User: A phenylalanine on one strand of my target, a glutaredoxin family protein from Actinomycetota, meets both chains of an antibody Fv.

The target is: MSAVVTLYGRPGCHLCEEALVVVQRARARVAFELVEVDIEGDDELFRRMLERIPVVTIDGRDHAELFVDEQALVSALSSAHP

The starting Fv is: VH: QITLKESGPTLVKPTQTLTLTCTVSGFSDPGDLLHWIRQPPGKALEWLGVIGGPGATRYNAAFMSRLTITKDNSKNQVVLTMNNMDPVDTATYYCARSRRDRLSFDYWGQGTLVTVSS VL: DIQMTQSPSSLSASVGDRVTITCKASQDISSRLAWYQQKPGKAPKLLIYDATSRHTGVPDRFSGSGYGTDFTFTISSLQPEDIATYFCQQSRFMPLTFGQGTKLEIK

Here is the predicted structure of the unmutated complex.
Amino acid sequence: MSAVVTLYGRPGCHLCEEALVVVQRARARVAFELVEVDIEGDDELFRRMLERIPVVTIDGRDHAELFVDEQALVSALSSAHP
Amino acid sequence: QITLKESGPTLVKPTQTLTLTCTVSGFSDPGDLLHWIRQPPGKALEWLGVIGGPGATRYNAAFMSRLTITKDNSKNQVVLTMNNMDPVDTATYYCARSRRDRLSFDYWGQGTLVTVSS
Amino acid sequence: DIQMTQSPSSLSASVGDRVTITCKASQDISSRLAWYQQKPGKAPKLLIYDATSRHTGVPDRFSGSGYGTDFTFTISSLQPEDIATYFCQQSRFMPLTFGQGTKLEIK
């Protein structure tokens, strides 16, 4: 059963665009389902996330915000599902 | 419009820890990123790291083992701590601001020269 | 890490001349490039961001172009106050990296 990685962001967010590149690199190394969420689609989510995006969660748990590291993400996914 | 000002010691002995403070005044967006950048005399600028509004940090791997950036929102201050200083770390240290949507530095402090010698 | 290589390392030009400085990235940075002016003893000043966009208050004699790995900075008509070192910075990937600079003198 593959982990689910969610990337929260919004259009025009430079850090979000680069986070997606990093997450896709990690996906080439470890299998997982990627879900991208545009925070502009929900007012409560927008309010909660605006100052934190990009946010990456693994199976609903916060993994990283603002700055996403490929090796850290790969390591976290490997530890969760040996 | 924001103003940035670096403060801290100008002379440090080898092996000592450097602590520099960047004081932020004026209007700033909560999403702004604050960076530390240094310039050795006559050399290119080197990016050290960044801290965001929520306190998340990213460091240049070349300095990561001895570098910490923290912030104190109650004092509008961002603090650079750099352990185990060496003469090669002699440089002018700047704090600089970027927006989250562009990682270019539109506001800079005046810089502070830190000399590391016996 | 992305290396930024500037050319030339120094140049001398007359008032009114067109000045061109180039910057090459070791890998694709799309349009994520900034240009700075730095005068002796001063902090850098942002001139151009995102390769072509002039920062607020920057005179229109300063311009930038390029995409990918090859970028150009131009001063269309050199003024006496333009004596400085100019350098590029890639802003696509951390660590953010800088060119070594081009020292511009007026003869």

How do they fit together?

Advisor: All structures and binding changes here are predicted by computation, not measured. Numbering runs sequentially along each chain.

That phenylalanine, target F67, is surrounded by heavy-chain L33, V50, A56 and R58 and light-chain M94. Heavy-chain R100 reaches target L15, L50 and E51, while the light chain meets a target helix bearing H14, E17 and E18.

User: Does heavy-chain P54R weaken binding?

Advisor: No, it strengthens predicted binding, and this variant becomes the current lead. The CDR-H2 proline rests against target E65 and L66. Arginine gives up L66, packs against target R52 and E65, and forms a salt bridge with E65. That charge pairing probably outweighs the cost of approaching the positive R52.

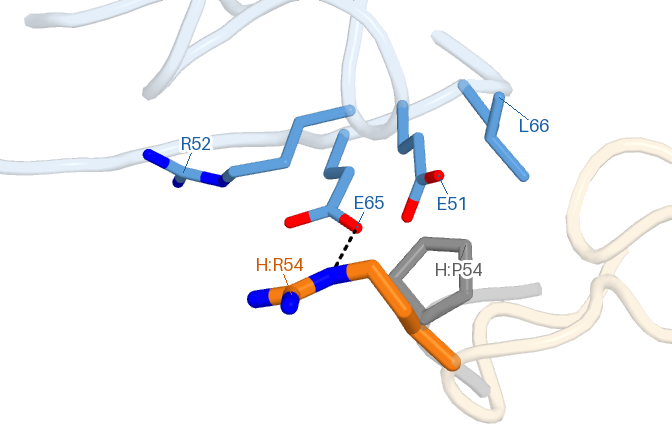
Heavy-chain P54R near target E51, R52, E65 and L66, with the old side chain gray, the new one orange and target residues blue. These views use one predicted model apiece and draw its polar contacts as dashes; only those that persist from model to model count as bonds in the text.

User: What does heavy-chain T57R/R100Y do to affinity?

Advisor: It sharply reduces predicted affinity. In CDR-H3, R100 lies against target L15, E51 and L66 and hydrogen-bonds to the backbone of L50 and E51. Tyrosine trades all that for contact with target I53. Heavy-chain position 57 only grazes target F67 either way. Heavy-chain R102 and light-chain D50 gain contacts with target H14, evidently too little to compensate. The lost backbone bonds are a likely cause, though the substitutions are not separated here.

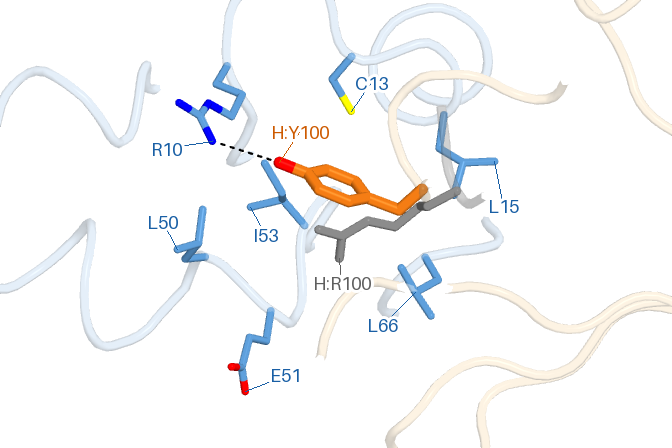
Heavy-chain R100Y with target R10, C13, L15, L50, E51, I53 and L66.

User: Does heavy-chain R100G render the Fv less effective at binding?

Advisor: Yes, it is predicted to be less effective. Glycine keeps only a faint contact with target L15 and loses the hydrogen bonds. This single substitution suggests that the arginine itself matters, since its guanidinium group suits backbone carbonyls and its long stem supplies packing.

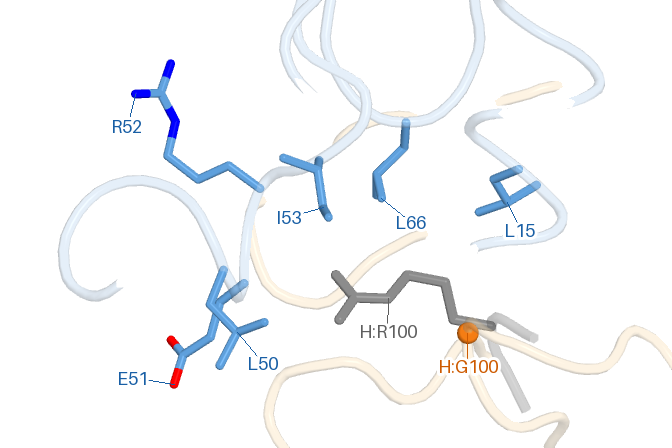
Heavy-chain R100G with target L15, L50, E51, R52, I53 and L66.

User: Does heavy-chain D101Y strengthen or weaken the complex?

Advisor: Neither, in the prediction, so the current lead stands. The CDR-H3 aspartate hardly reaches target H14. Tyrosine packs against target R10 and C13, hydrogen-bonds to R10 and makes a backbone hydrogen bond with H14, while heavy-chain R100 gains a backbone bond to target L15. Why these additions bring no benefit is unclear.

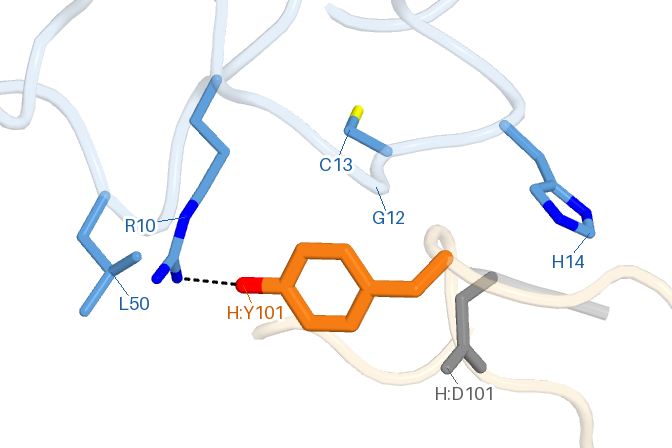
Heavy-chain D101Y with target R10, G12, C13, H14 and L50.

User: Is the heavy-chain P30T variant a poorer binder than the current lead?

Advisor: No, it is an equivalent binder as modelled, and is not carried forward. The CDR-H1 proline only brushes target E51, and threonine makes no lasting contact. Heavy-chain L103 also loses its packing against target L15, so both contacts appear dispensable.

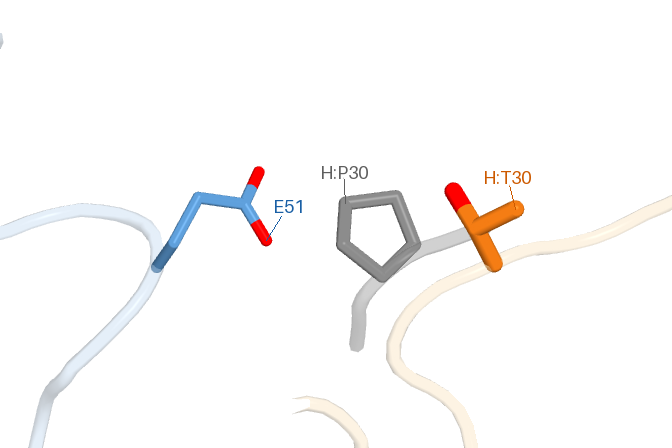
Heavy-chain P30T beside target E51.

User: Does heavy-chain G52A/R54A make the Fv bind better?

Advisor: No, it is expected to bind far worse. Alanine at 54 loses the salt bridge to target E65 and the packing against target R52 and E65. Heavy-chain G52 skims target L66 and F67, whereas alanine there skims only L66. The missing bridge may be responsible, or an added methyl group may disturb CDR-H2, but this pair cannot tell us which.

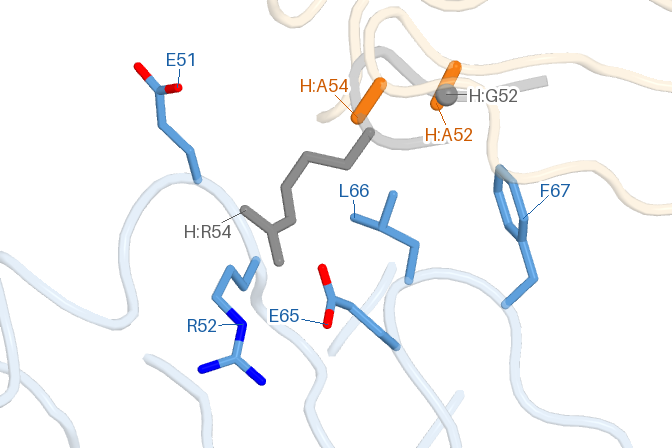
Heavy-chain G52A/R54A with target E51, R52, E65, L66 and F67.

User: Does heavy-chain R58F/light-chain R92N weaken binding?

Advisor: No, computed binding strengthens, and both substitutions join P54R in the current lead. In CDR-H2, R58 packs against target F67 and forms a salt bridge with D69, while phenylalanine packs against both. In CDR-L3, position 92 exchanges a salt bridge with target E18 for a backbone hydrogen bond with H14.

Nearby, light-chain F93 gains contact with target V22 and R25, and light-chain M94 with target E18, although heavy-chain L103 leaves target L15. Broader packing may more than repay the lost bridges, but neither substitution can take the credit alone.

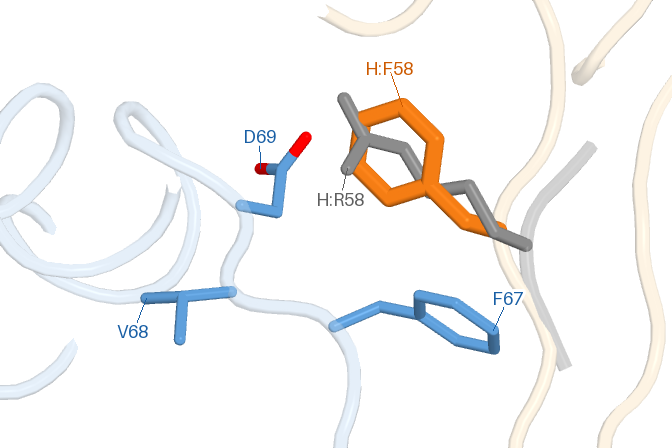
Heavy-chain R58F with target F67, V68 and D69.

User: What does heavy-chain R54S/A56D do to affinity?

Advisor: It greatly reduces predicted affinity. The variant cannot be placed reliably on the target, so its contacts are unknown. In the current lead, heavy-chain R54 pairs with target E65, and heavy-chain A56 sits against target L66 and F67. Serine cannot form that salt bridge, and aspartate would put a charge against hydrophobic side chains, so either could contribute.

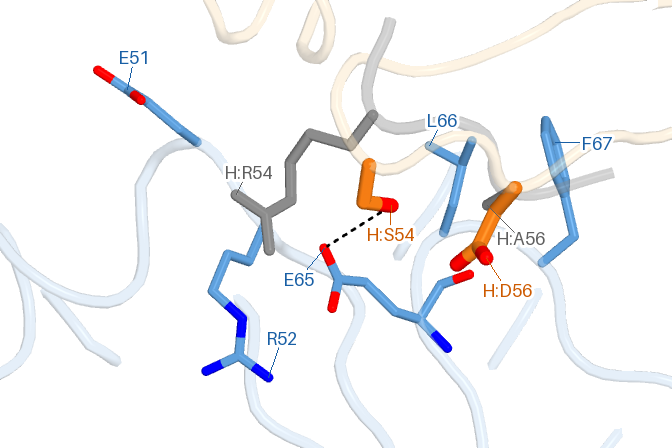
Heavy-chain R54S/A56D with target E51, R52, E65, L66 and F67.

User: Does light-chain M94F render the Fv less effective at binding?

Advisor: No, it is modelled as equally effective, and methionine stays. Both residues pack against target E18 and F67 and make a backbone hydrogen bond with E18. Phenylalanine also reaches target L15. This CDR-L3 position seems to accept either large hydrophobic side chain.

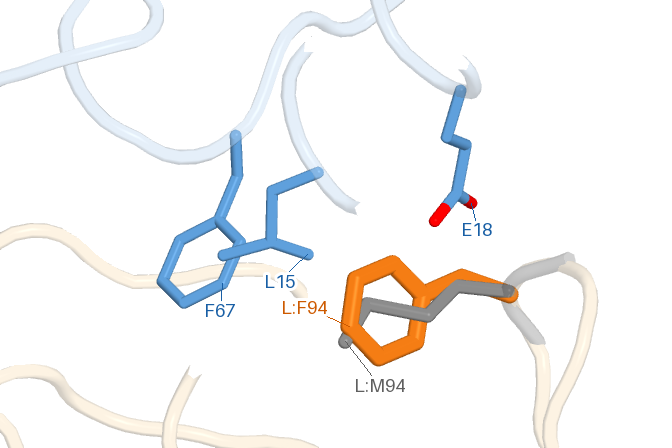
Light-chain M94F with target L15, E18 and F67.

User: Does heavy-chain G52E strengthen or weaken the complex?

Advisor: It weakens the predicted complex severely, and no dependable binding arrangement emerges. Glycine lies just within reach of target L66 and F67. Glutamate plausibly brings both bulk and charge to a hydrophobic spot with little room.

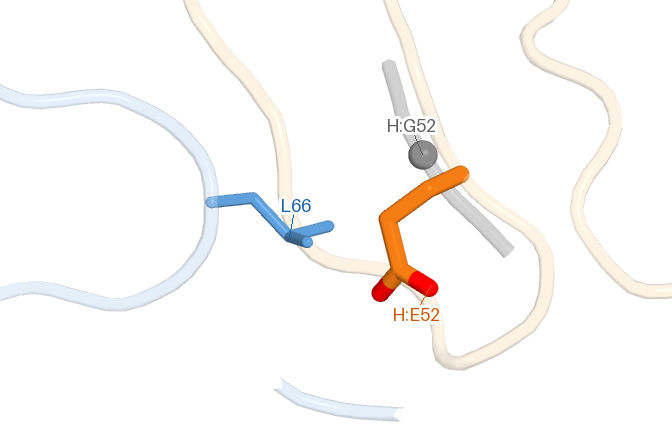
Heavy-chain G52E beside target L66.

User: Is the heavy-chain G52D variant a poorer binder than the current lead?

Advisor: Yes, a far poorer one by prediction, again with too uncertain a placement to read contacts. Shortening the acid does not help beside target L66 and F67. Charge, crowding or a need for glycine's backbone flexibility could each explain both results.

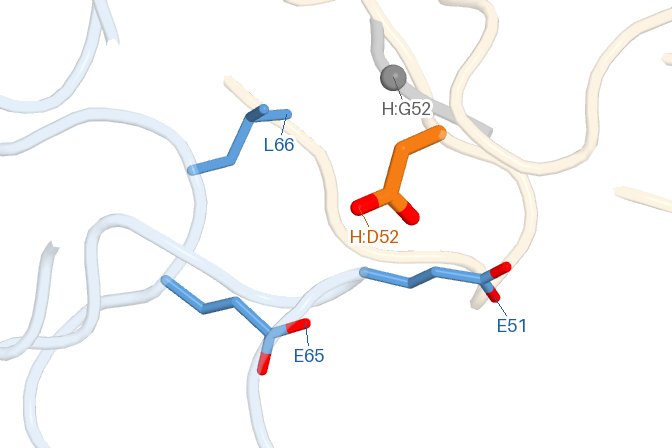
Heavy-chain G52D with target E51, E65 and L66.

User: Does light-chain S91N make the Fv bind better?

Advisor: No, predicted binding stays about the same, and serine is retained. This CDR-L3 residue makes a backbone hydrogen bond with target H14, while asparagine holds no consistent contact. That bond apparently contributes little by itself.

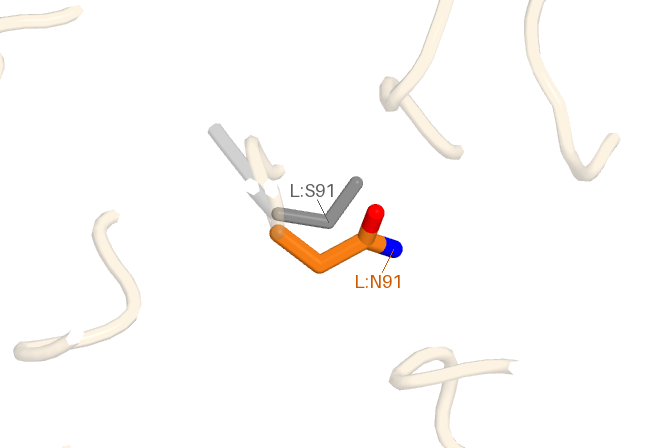
Light-chain S91N, with no target residue close enough to be drawn.

User: Does light-chain R32T weaken binding?

Advisor: No, computed binding looks unaffected, and the current lead is unchanged. The CDR-L1 arginine packs against and hydrogen-bonds to target H14, and forms a salt bridge with E17. Threonine loses all of this, and heavy-chain L103 also parts from H14. Perhaps water replaces the polar contacts at little cost, but the contacts alone do not explain the result.

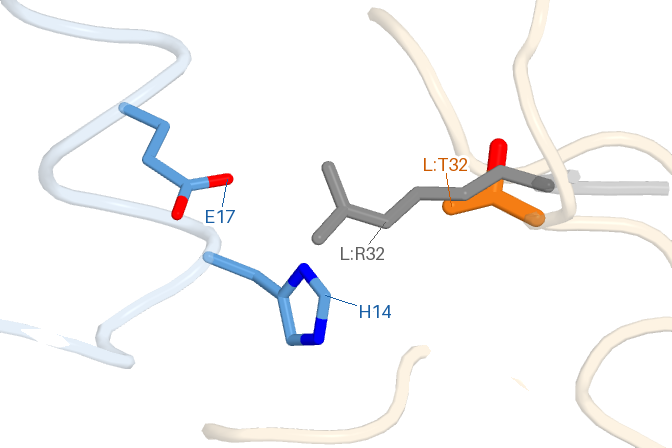
Light-chain R32T with target H14 and E17.

User: What does light-chain N92D do to affinity?

Advisor: It raises predicted affinity, and the current lead now carries aspartate there. Both residues make the same backbone hydrogen bond with target H14, so the contacts offer no explanation. Their similar shapes suggest an effect of charge, though no new salt bridge to the target appears.

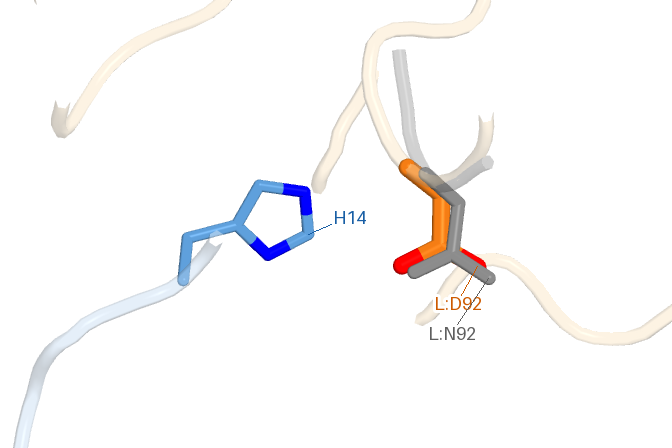
Light-chain N92D beside target H14.

User: Does light-chain F93L render the Fv less effective at binding?

Advisor: Yes, it is expected to be less effective. The CDR-L3 phenylalanine spans target E18, V21 and R25, on successive turns of a helix. Leucine reaches only E18, and light-chain M94 loses its own packing against that residue. The broad ring seems to cover the helix in a way the smaller side chain cannot.

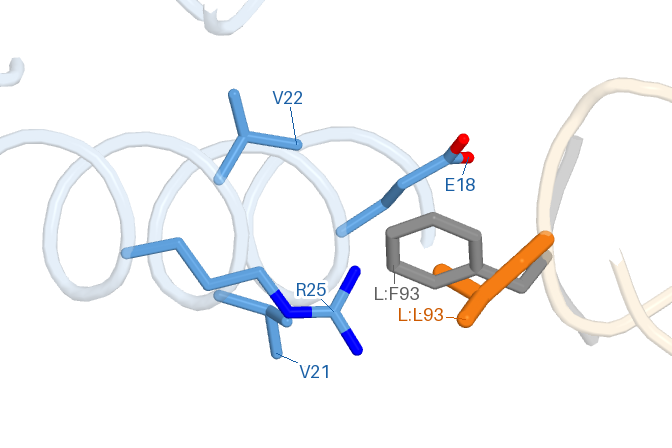
Light-chain F93L with target E18, V21, V22 and R25.

User: Does light-chain F93L/M94F strengthen or weaken the complex?

Advisor: It weakens the modelled complex. Phenylalanine at 94 keeps methionine's contacts with target E18 and F67 and adds L15, but leucine at 93 again misses target V21 and R25. Since position 94 holds on to E18 this time, the lost reach of position 93 is the likelier cause in both variants.

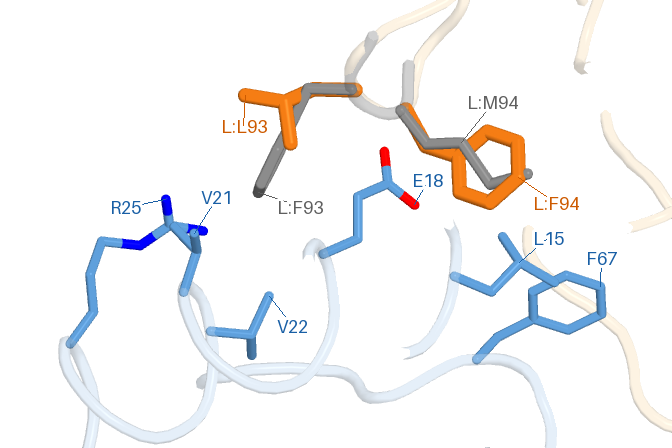
Light-chain F93L/M94F with target L15, E18, V21, V22, R25 and F67.

User: Is the heavy-chain F58I variant a poorer binder than the current lead?

Advisor: Yes, it is predicted to be poorer, so phenylalanine stays. Both side chains touch target F67 and D69, so the difference is not in which residues they reach. A flat aromatic ring may fit against F67 better than branched isoleucine does.

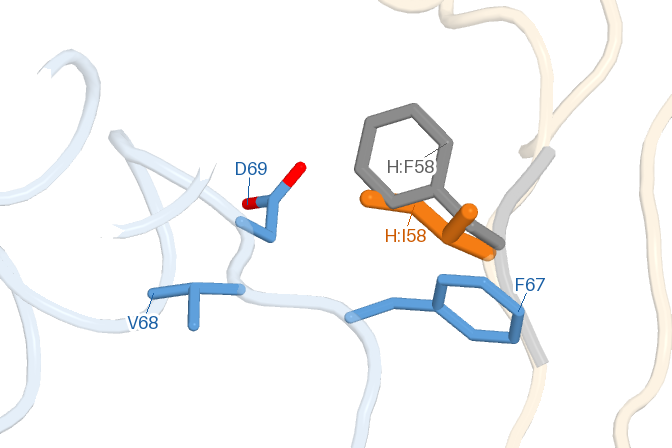
Heavy-chain F58I with target F67, V68 and D69.

User: Which variant is best overall?

Advisor: The one with heavy-chain P54R/R58F and light-chain R92D, the last reached by way of asparagine. It is predicted to bind far better than the starting Fv, with moderate confidence in the modelled interface.

Its sequence is: VH: QITLKESGPTLVKPTQTLTLTCTVSGFSDPGDLLHWIRQPPGKALEWLGVIGGRGATFYNAAFMSRLTITKDNSKNQVVLTMNNMDPVDTATYYCARSRRDRLSFDYWGQGTLVTVSS VL: DIQMTQSPSSLSASVGDRVTITCKASQDISSRLAWYQQKPGKAPKLLIYDATSRHTGVPDRFSGSGYGTDFTFTISSLQPEDIATYFCQQSDFMPLTFGQGTKLEIK

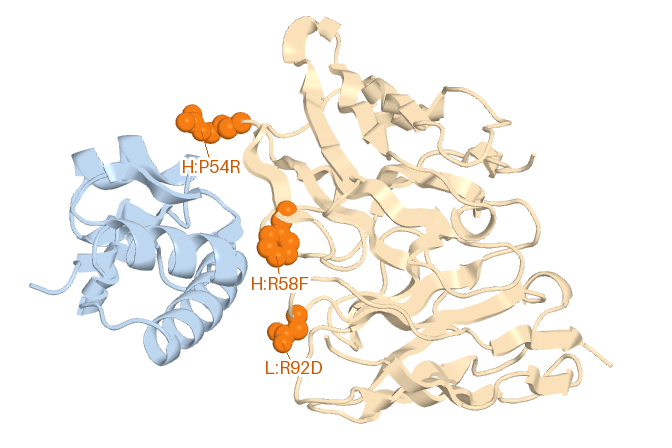
The final complex, with the target pale blue, the Fv pale orange and the side chains that differ from the start as orange spheres.

User: What does this target want from a binder?

Advisor: The predictions favor a hydrophobic surround for target F67, made of heavy-chain L33, V50 and A56, an aromatic ring at heavy-chain 58, and methionine or phenylalanine at light-chain 94. They favor arginine at heavy-chain 54 to pair with target E65, and at heavy-chain 100 to bond with the backbone of target L50 and E51. Along the target helix, they prefer phenylalanine at light-chain 93 and aspartate over asparagine at light-chain 92. Heavy-chain 30 and 101 and light-chain 32 and 91 tolerate the substitutions tried, so a contact gained or lost need not change predicted binding.

They argue against removing either of those arginines, swapping the rings at heavy-chain 58 or light-chain 93 for aliphatic side chains, or placing acids beside target L66 and F67, where heavy-chain 52 is best left as glycine.